Client: Which surface of the target does this nanobody cover?

Consultant: A mostly helical face of YfcL from Ferrimonas, where nonpolar and aromatic side chains lie among acidic ones. The complexes are computer models, and every binding outcome is a prediction drawn from them, not a measurement.

Client: The target sequence is: MLERWDEICHQWVAEHLENGSDDEVFASGYLQGHFAVVLAGLEQQAEVSLTDLESRMEAHLEQARSELAPGDMALVQGAWAELAQRLS

The starting nanobody is: QWQLVESGGGLVQAGGSLRLSCTASGFTGRIFYFAWYRQTAGNEREWVAFINPYDDILYAKSVKGRFTISRDNAKNTVYLQMNSLKPEDTAVYYCATRGIVSSEGEGKQYWGQGTPVTVSS

Here is the predicted structure of the unmutated complex.
Amino acid sequence: MLERWDEICHQWVAEHLENGSDDEVFASGYLQGHFAVVLAGLEQQAEVSLTDLESRMEAHLEQARSELAPGDMALVQGAWAELAQRLS
Amino acid sequence: QWQLVESGGGLVQAGGSLRLSCTASGFTGRIFYFAWYRQTAGNEREWVAFINPYDDILYAKSVKGRFTISRDNAKNTVYLQMNSLKPEDTAVYYCATRGIVSSEGEGKQYWGQGTPVTVSS
């Protein structure tokens, strides 16, 4: 489960690295960093759900508001919506 | 001031190896990732390798198994070890990164000046 989510994310980022705009590369690369941290945290739980993943990702992205300008934050939020569709 | 400086390029025979370096200086915020690209005359830049601060690594299909990306966080440096080089690897290699710039608050993608690599047959 965690391995499959990790593979989905890596394939998605690779698509943007190969064919994406600078903004798409930024947003997917930034999101991948948070996704990796979230997956590492979830490995410590006995049972993991997609809802757990989504909840932790949303918390990470709210913290990101303090780091990112509004335009970049919008790009990252759009990237999360895209990745989340692939995970479901 | 943000600067990316590539080094390590040169002339090498096919089958040989080179190690490229890219050092970031003047960065006051967070660097989100490093990537290597390459460009041949008359073509768009082609992605080669990617690494983020959590050691997630991706390679383009054409270099996987021959090239290795790594980083040294203490030096803000990323490396590209290129083994089993082929004439088709001849290109100018560019380092790229994106990070938070100071007072404007917007992240930008930054490029180095490039380091040329020539692989002779």

Numbering runs sequentially along each chain, with no antibody scheme. Each round is compared with the parent, the best design so far. What does Y54I do?

Consultant: It scores level with the parent, which stays. In CDR2, Tyr54 rests against target Gly33 and Val37, while isoleucine reaches only Gly33. New hydrogen bonds from binder Asp56 and Glu106 may offset the loss.

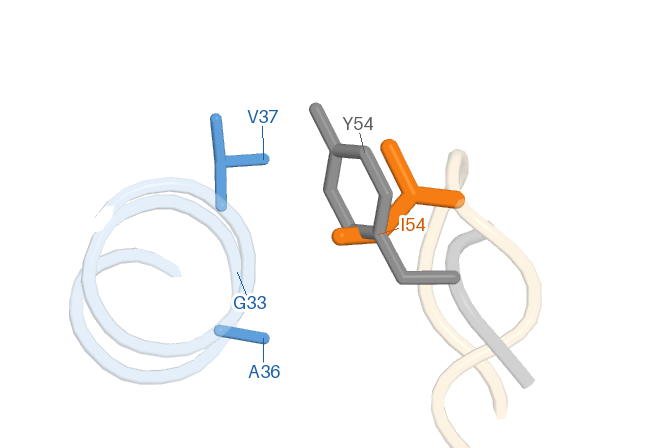
Y54I beside target Gly33, Ala36 and Val37, with the old side chain gray, the new one orange and the target blue. Here and below, any dashes link polar atoms that lie close in one sampled model; the description keeps to bonds found in a majority of the models.

Client: And D56F?

Consultant: It is predicted to improve binding and becomes the parent. In CDR2, Asp56 meets only target Gln32; phenylalanine adds His10 and Val13. The ring probably buries surface that a short, charged side chain cannot.

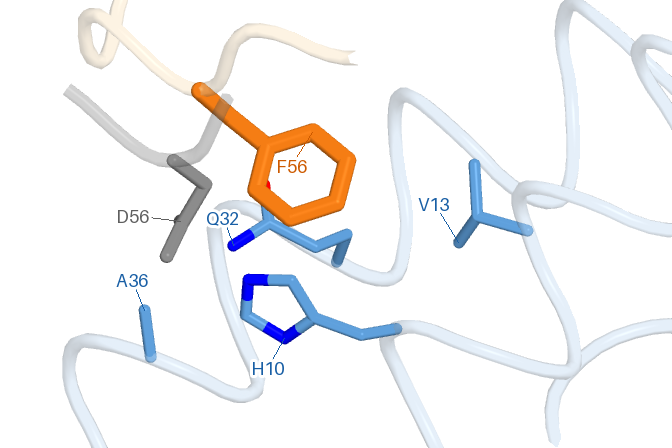
D56F with target His10, Val13, Gln32 and Ala36.

Client: What about F50L with F56L?

Consultant: The pair scores far below the parent, with no reliable placement on the target. Binder Phe50 had covered target Leu17 and Val25, and Phe56 the patch around Val13. Leucines may fill these CDR2 sites poorly, but neither substitution can be blamed alone.

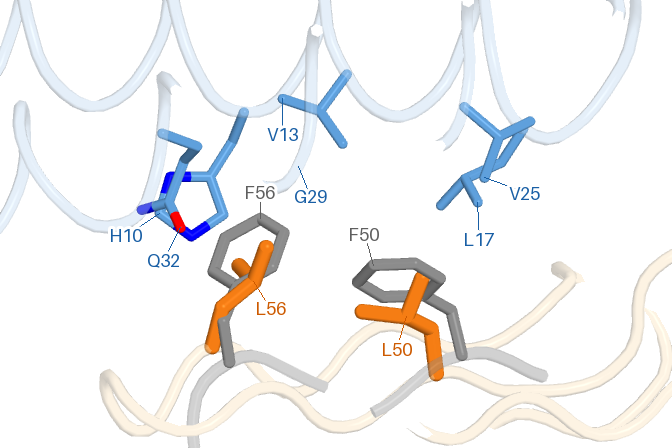
F50L and F56L with target His10, Val13, Leu17, Val25, Gly29 and Gln32.

Client: How does R98K fare?

Consultant: It is predicted to bind far worse, and the complex becomes uncertain. In CDR3, Arg98 forms salt bridges with target Asp23 and Asp72, hydrogen-bonds to the Asp22 backbone and lies against Phe26. Lysine keeps the charge, so arginine's flat, branched tip probably matters.

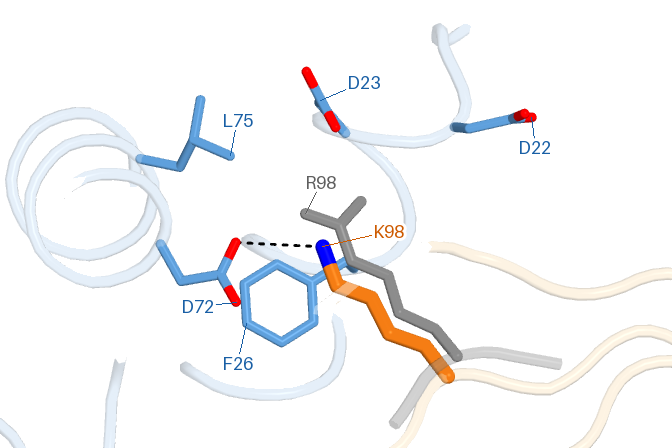
R98K with target Asp22, Asp23, Phe26 and Asp72.

Client: And F50W together with G107R?

Consultant: The predicted effect is strongly negative, leaving no dependable binding arrangement. Both add bulk: binder Phe50 sits against target Leu17 and Val25, while Gly107 in CDR3 only grazes target Asp23 and Asp72. Crowding is plausible, but this round cannot say where.

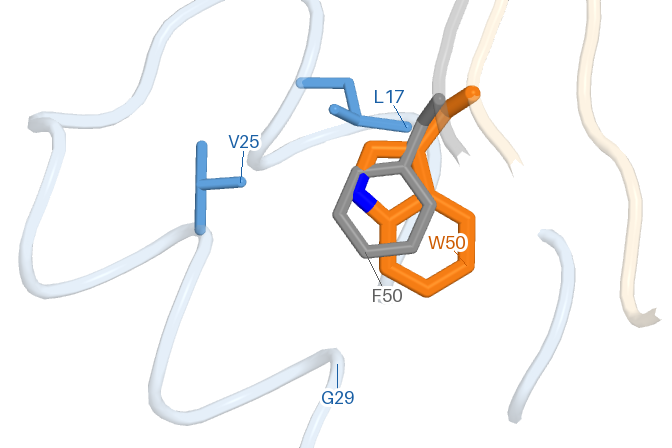
F50W with target Leu17, Val25 and Gly29.

Client: What does F50N do?

Consultant: It is far inferior by the score, and the nanobody finds no convincing position. A small polar amide is presumably a poor replacement for a ring covering target Leu17 and Val25.

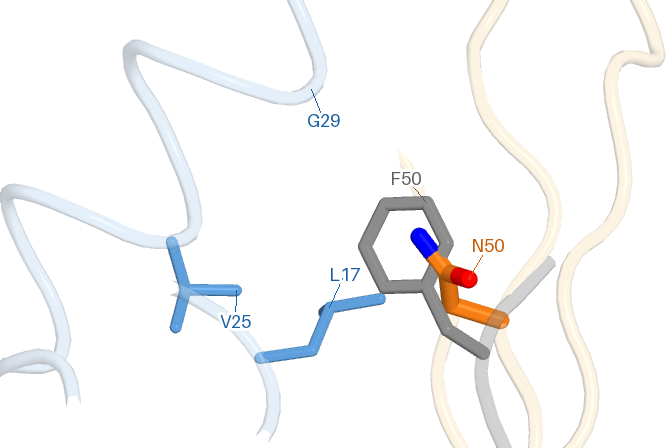
F50N with target Leu17, Val25 and Gly29.

Client: And F56V?

Consultant: It scores below the parent. Valine keeps target Gln32 but loses His10 and Val13, although binder Leu58 picks up His10. Being nonpolar seems insufficient here without phenylalanine's reach.

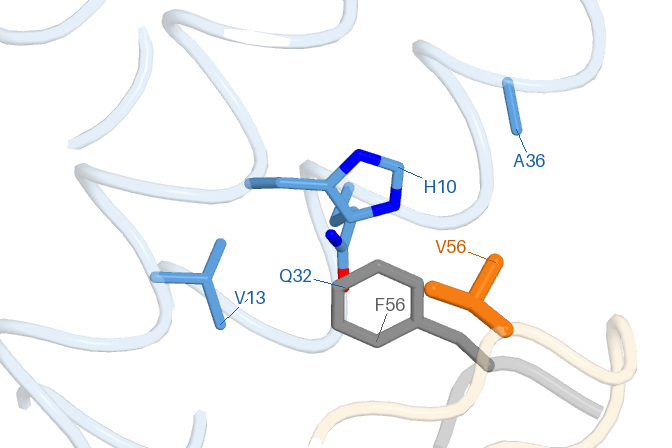
F56V with target His10, Val13, Gln32 and Ala36.

Client: What happens with N52D and G107R?

Consultant: Together they are predicted to impair binding. In CDR2, Asn52 hydrogen-bonds to target Gln32 and the Gly29 backbone; aspartate only brushes Gln32. Binder Arg107 gains a salt bridge to target Asp72 and contact with Phe26. Losing the amide's hydrogen-bond donor may outweigh those gains, though the effects are not separated.

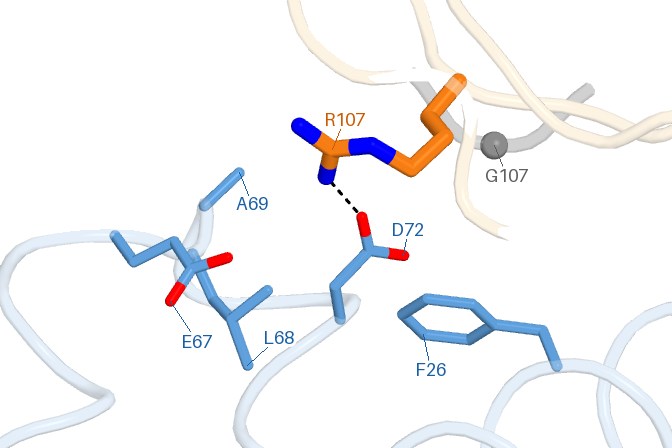
G107R with target Phe26, Glu67 and Asp72, the old binder overlaid on the new pose.

Client: And R98V?

Consultant: It scores far below the parent, without a trustworthy complex. Short, neutral valine cannot bridge target Asp23 and Asp72. Taken with lysine, this suggests that the site needs both charge and arginine's shape.

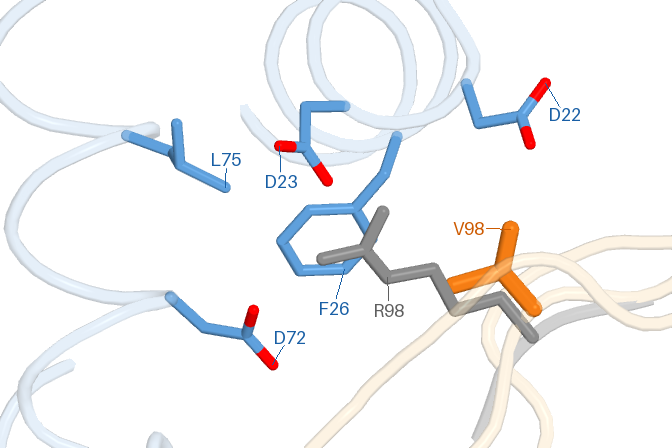
R98V overlaid on the earlier design's pose, with target Asp23, Phe26 and Asp72.

Client: How about P53Y?

Consultant: It is superior by the score and is carried forward with D56F. Neither residue at this CDR2 position holds a consistent target contact in this comparison, though binder Ile100 gains target Tyr30. Replacing proline may let the loop settle differently, but the contacts give no direct explanation.

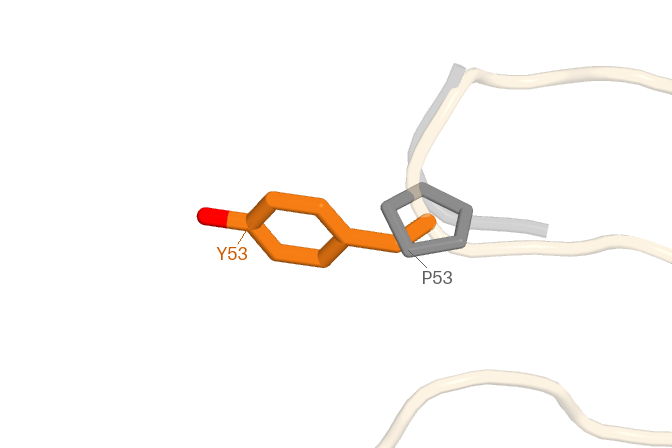
P53Y, with no target residue near enough to draw.

Client: What does L58V do?

Consultant: It is predicted to bind worse. In CDR2, Leu58 spans target Val13, Ala14 and Leu17, and valine loses Val13. Being one carbon shorter, it probably covers this nonpolar stretch of helix less fully.

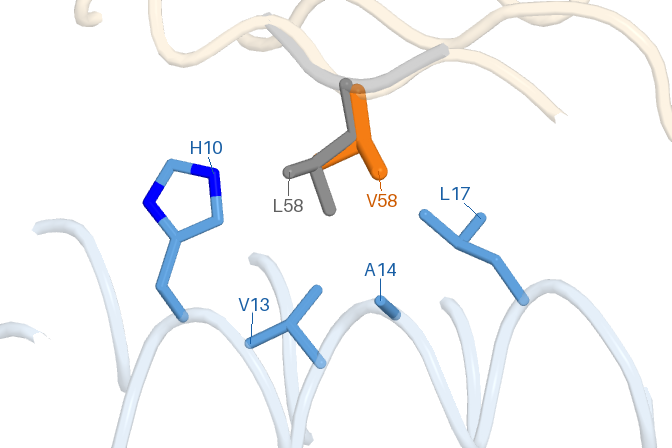
L58V with target His10, Val13, Ala14 and Leu17.

Client: And G105F?

Consultant: The predicted effect is neutral, so the parent stays. In CDR3, Gly105 only skims target Ala69, and phenylalanine finds no lasting partner. A large ring seems to offer little without a surface to cover.

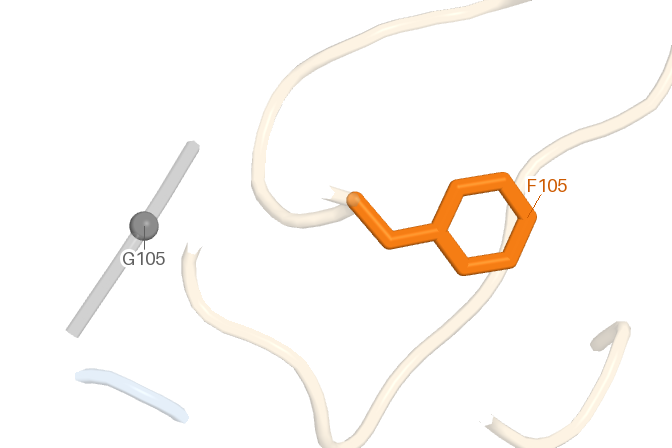
G105F, the old binder overlaid on the new pose, with no target residue near enough to draw.

Client: What about Y33W?

Consultant: It is inferior by the score. Either ring at this CDR1 position meets target Val25 and Phe26, but with tryptophan, binder Phe32 loses Phe26 and binder Phe50 loses Val25. Despite gains elsewhere, the larger ring may displace its neighbours.

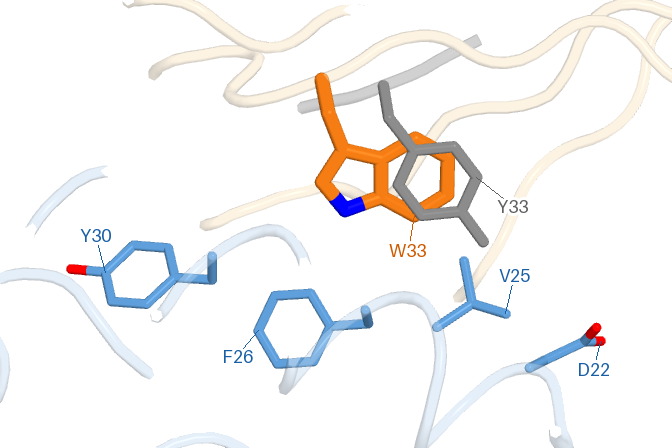
Y33W with target Asp22, Val25, Phe26 and Tyr30.

Client: And N52Y?

Consultant: It is predicted to impair binding greatly. Tyrosine touches target Gly29 but gives up asparagine's hydrogen bond to that backbone. Binder Phe56 and Leu58 also lose target Val13 and Ala14, respectively, suggesting that bulk here disturbs the surrounding fit.

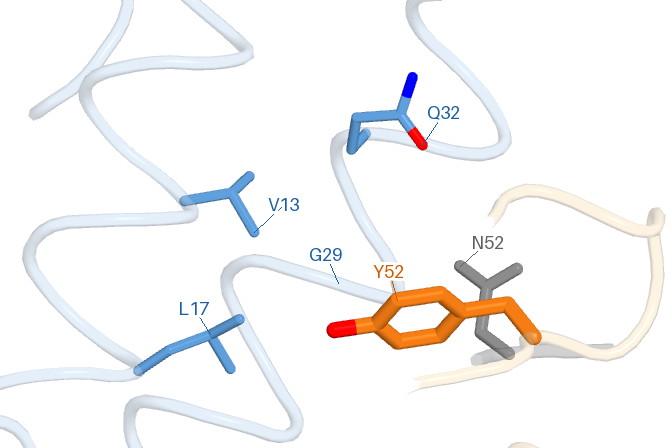
N52Y with target Val13, Leu17, Gly29 and Gln32.

Client: How does F56H compare?

Consultant: It scores far below the parent. Histidine leaves target His10, Val13 and Gln32 for Gly33 and Ala36, and nearby contacts rearrange. A smaller, more polar ring apparently cannot hold phenylalanine's place.

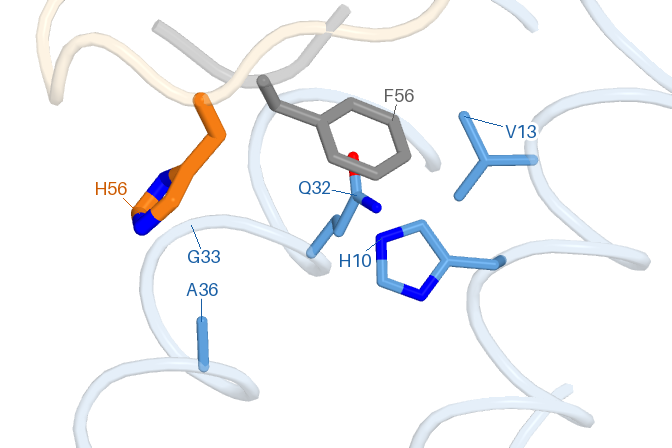
F56H with target His10, Val13, Gln32, Gly33 and Ala36.

Client: What about F50W alone?

Consultant: The predicted effect is negative. Tryptophan keeps target Leu17 and Val25 and adds Gly29, so more contact need not mean a better fit. The setback is milder than with G107R included, although the parent has also changed since then.

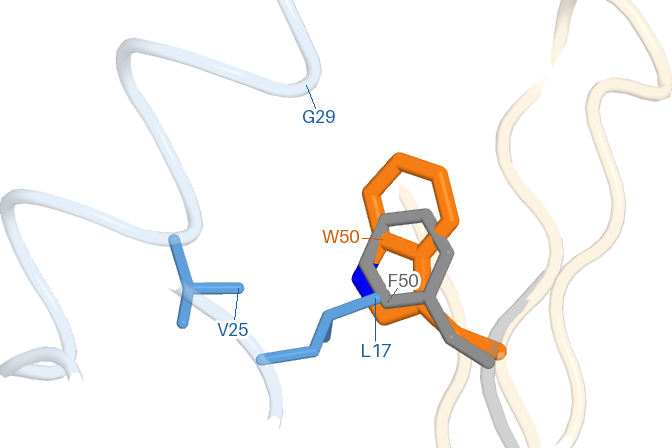
F50W with target Leu17, Val25 and Gly29.

Client: And F32A with Q109T?

Consultant: The pair scores far above the parent and replaces it. In CDR1, Phe32 touches target Phe26, Gly29 and Tyr30; alanine keeps only Phe26. In CDR3, threonine retains glutamine's contact with target Asp22, and framework Trp111 gains a hydrogen bond to that aspartate. Smaller side chains may let the nanobody seat better, but neither substitution can take the credit alone.

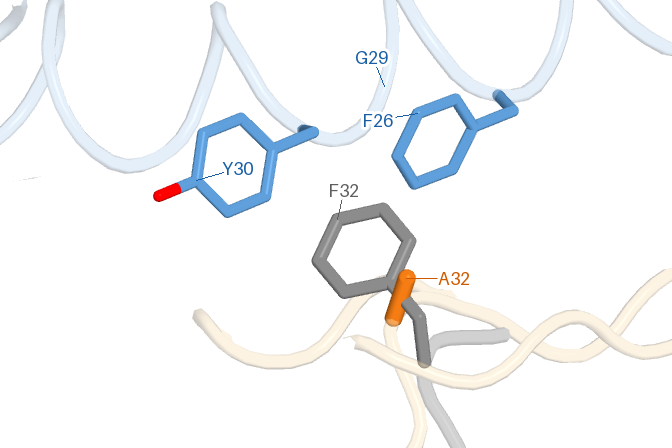
F32A with target Phe26, Gly29 and Tyr30.

Client: What does V101P do?

Consultant: It is predicted to bind worse. In CDR3, Val101 makes a main-chain hydrogen bond with the backbone of target Ala69, whereas proline merely grazes Glu67. Proline lacks a backbone NH and restricts the loop, and either could cost that bond.

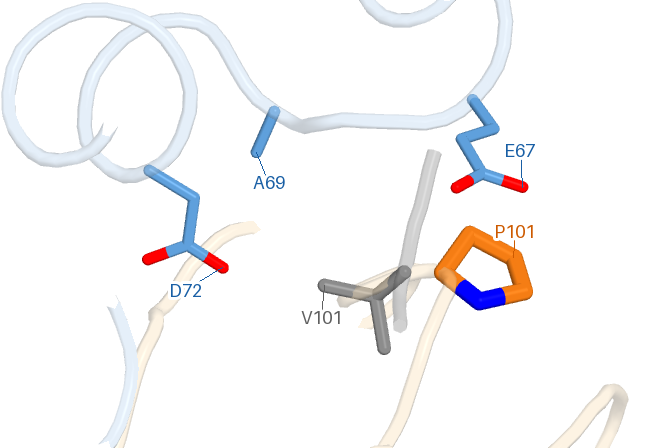
V101P with target Glu67, Ala69 and Asp72.

Client: And L58I?

Consultant: It scores about the same, and the parent stays. Isoleucine keeps target Ala14 and trades Val13 and Leu17 for His10. Set beside valine, this suggests that sufficient nonpolar bulk matters more than any particular contact.

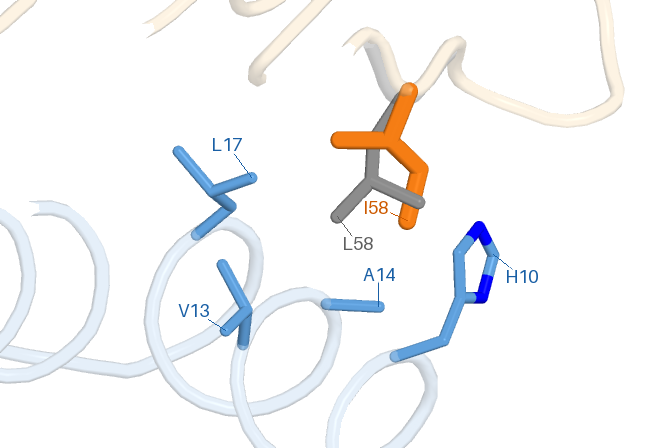
L58I with target His10, Val13, Ala14 and Leu17.

Client: Which design is best overall?

Consultant: The one carrying F32A, P53Y, D56F and Q109T. It is predicted to bind far better than the start, with a confidently modelled interface. Its sequence is: QWQLVESGGGLVQAGGSLRLSCTASGFTGRIAYFAWYRQTAGNEREWVAFINYYDFILYAKSVKGRFTISRDNAKNTVYLQMNSLKPEDTAVYYCATRGIVSSEGEGKTYWGQGTPVTVSS

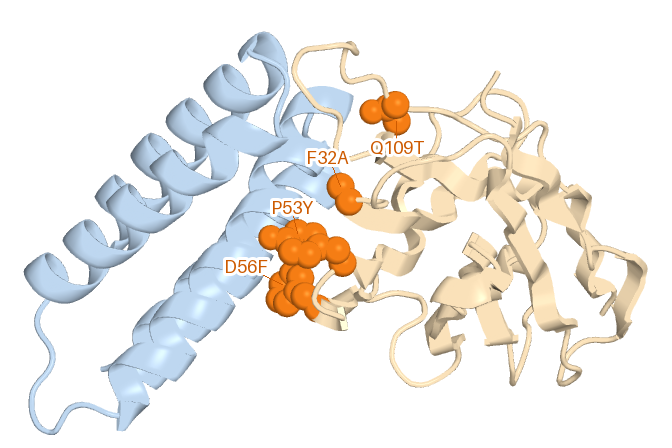
The whole final complex, target pale blue and binder pale orange, with side chains that differ from the start as orange spheres.

Client: So what does this target want from a binder?

Consultant: The predictions favor nonpolar cover for target Val13, Leu17 and Val25, supplied by binder Phe50, Phe56 and a leucine or isoleucine at 58. They also favor specific polar partners: binder Arg98 between target Asp23 and Asp72, Asn52 at the target's Gly29 backbone, and a main chain at binder position 101 able to bond with target Ala69.

Binder Tyr33 suits target Val25 and Phe26, and binder Ala32 and Thr109 are favored as a pair. Tyrosine is preferred to proline at 53, and in the final model it reaches target Tyr30, Gly33 and His34. Binder positions 54 and 105 tolerate the substitutions tried. The predictions argue against replacing Arg98, enlarging the rings at 33 or 50, putting small or polar side chains at 50 or 56, adding bulk at 52, shortening 58, or placing proline at 101.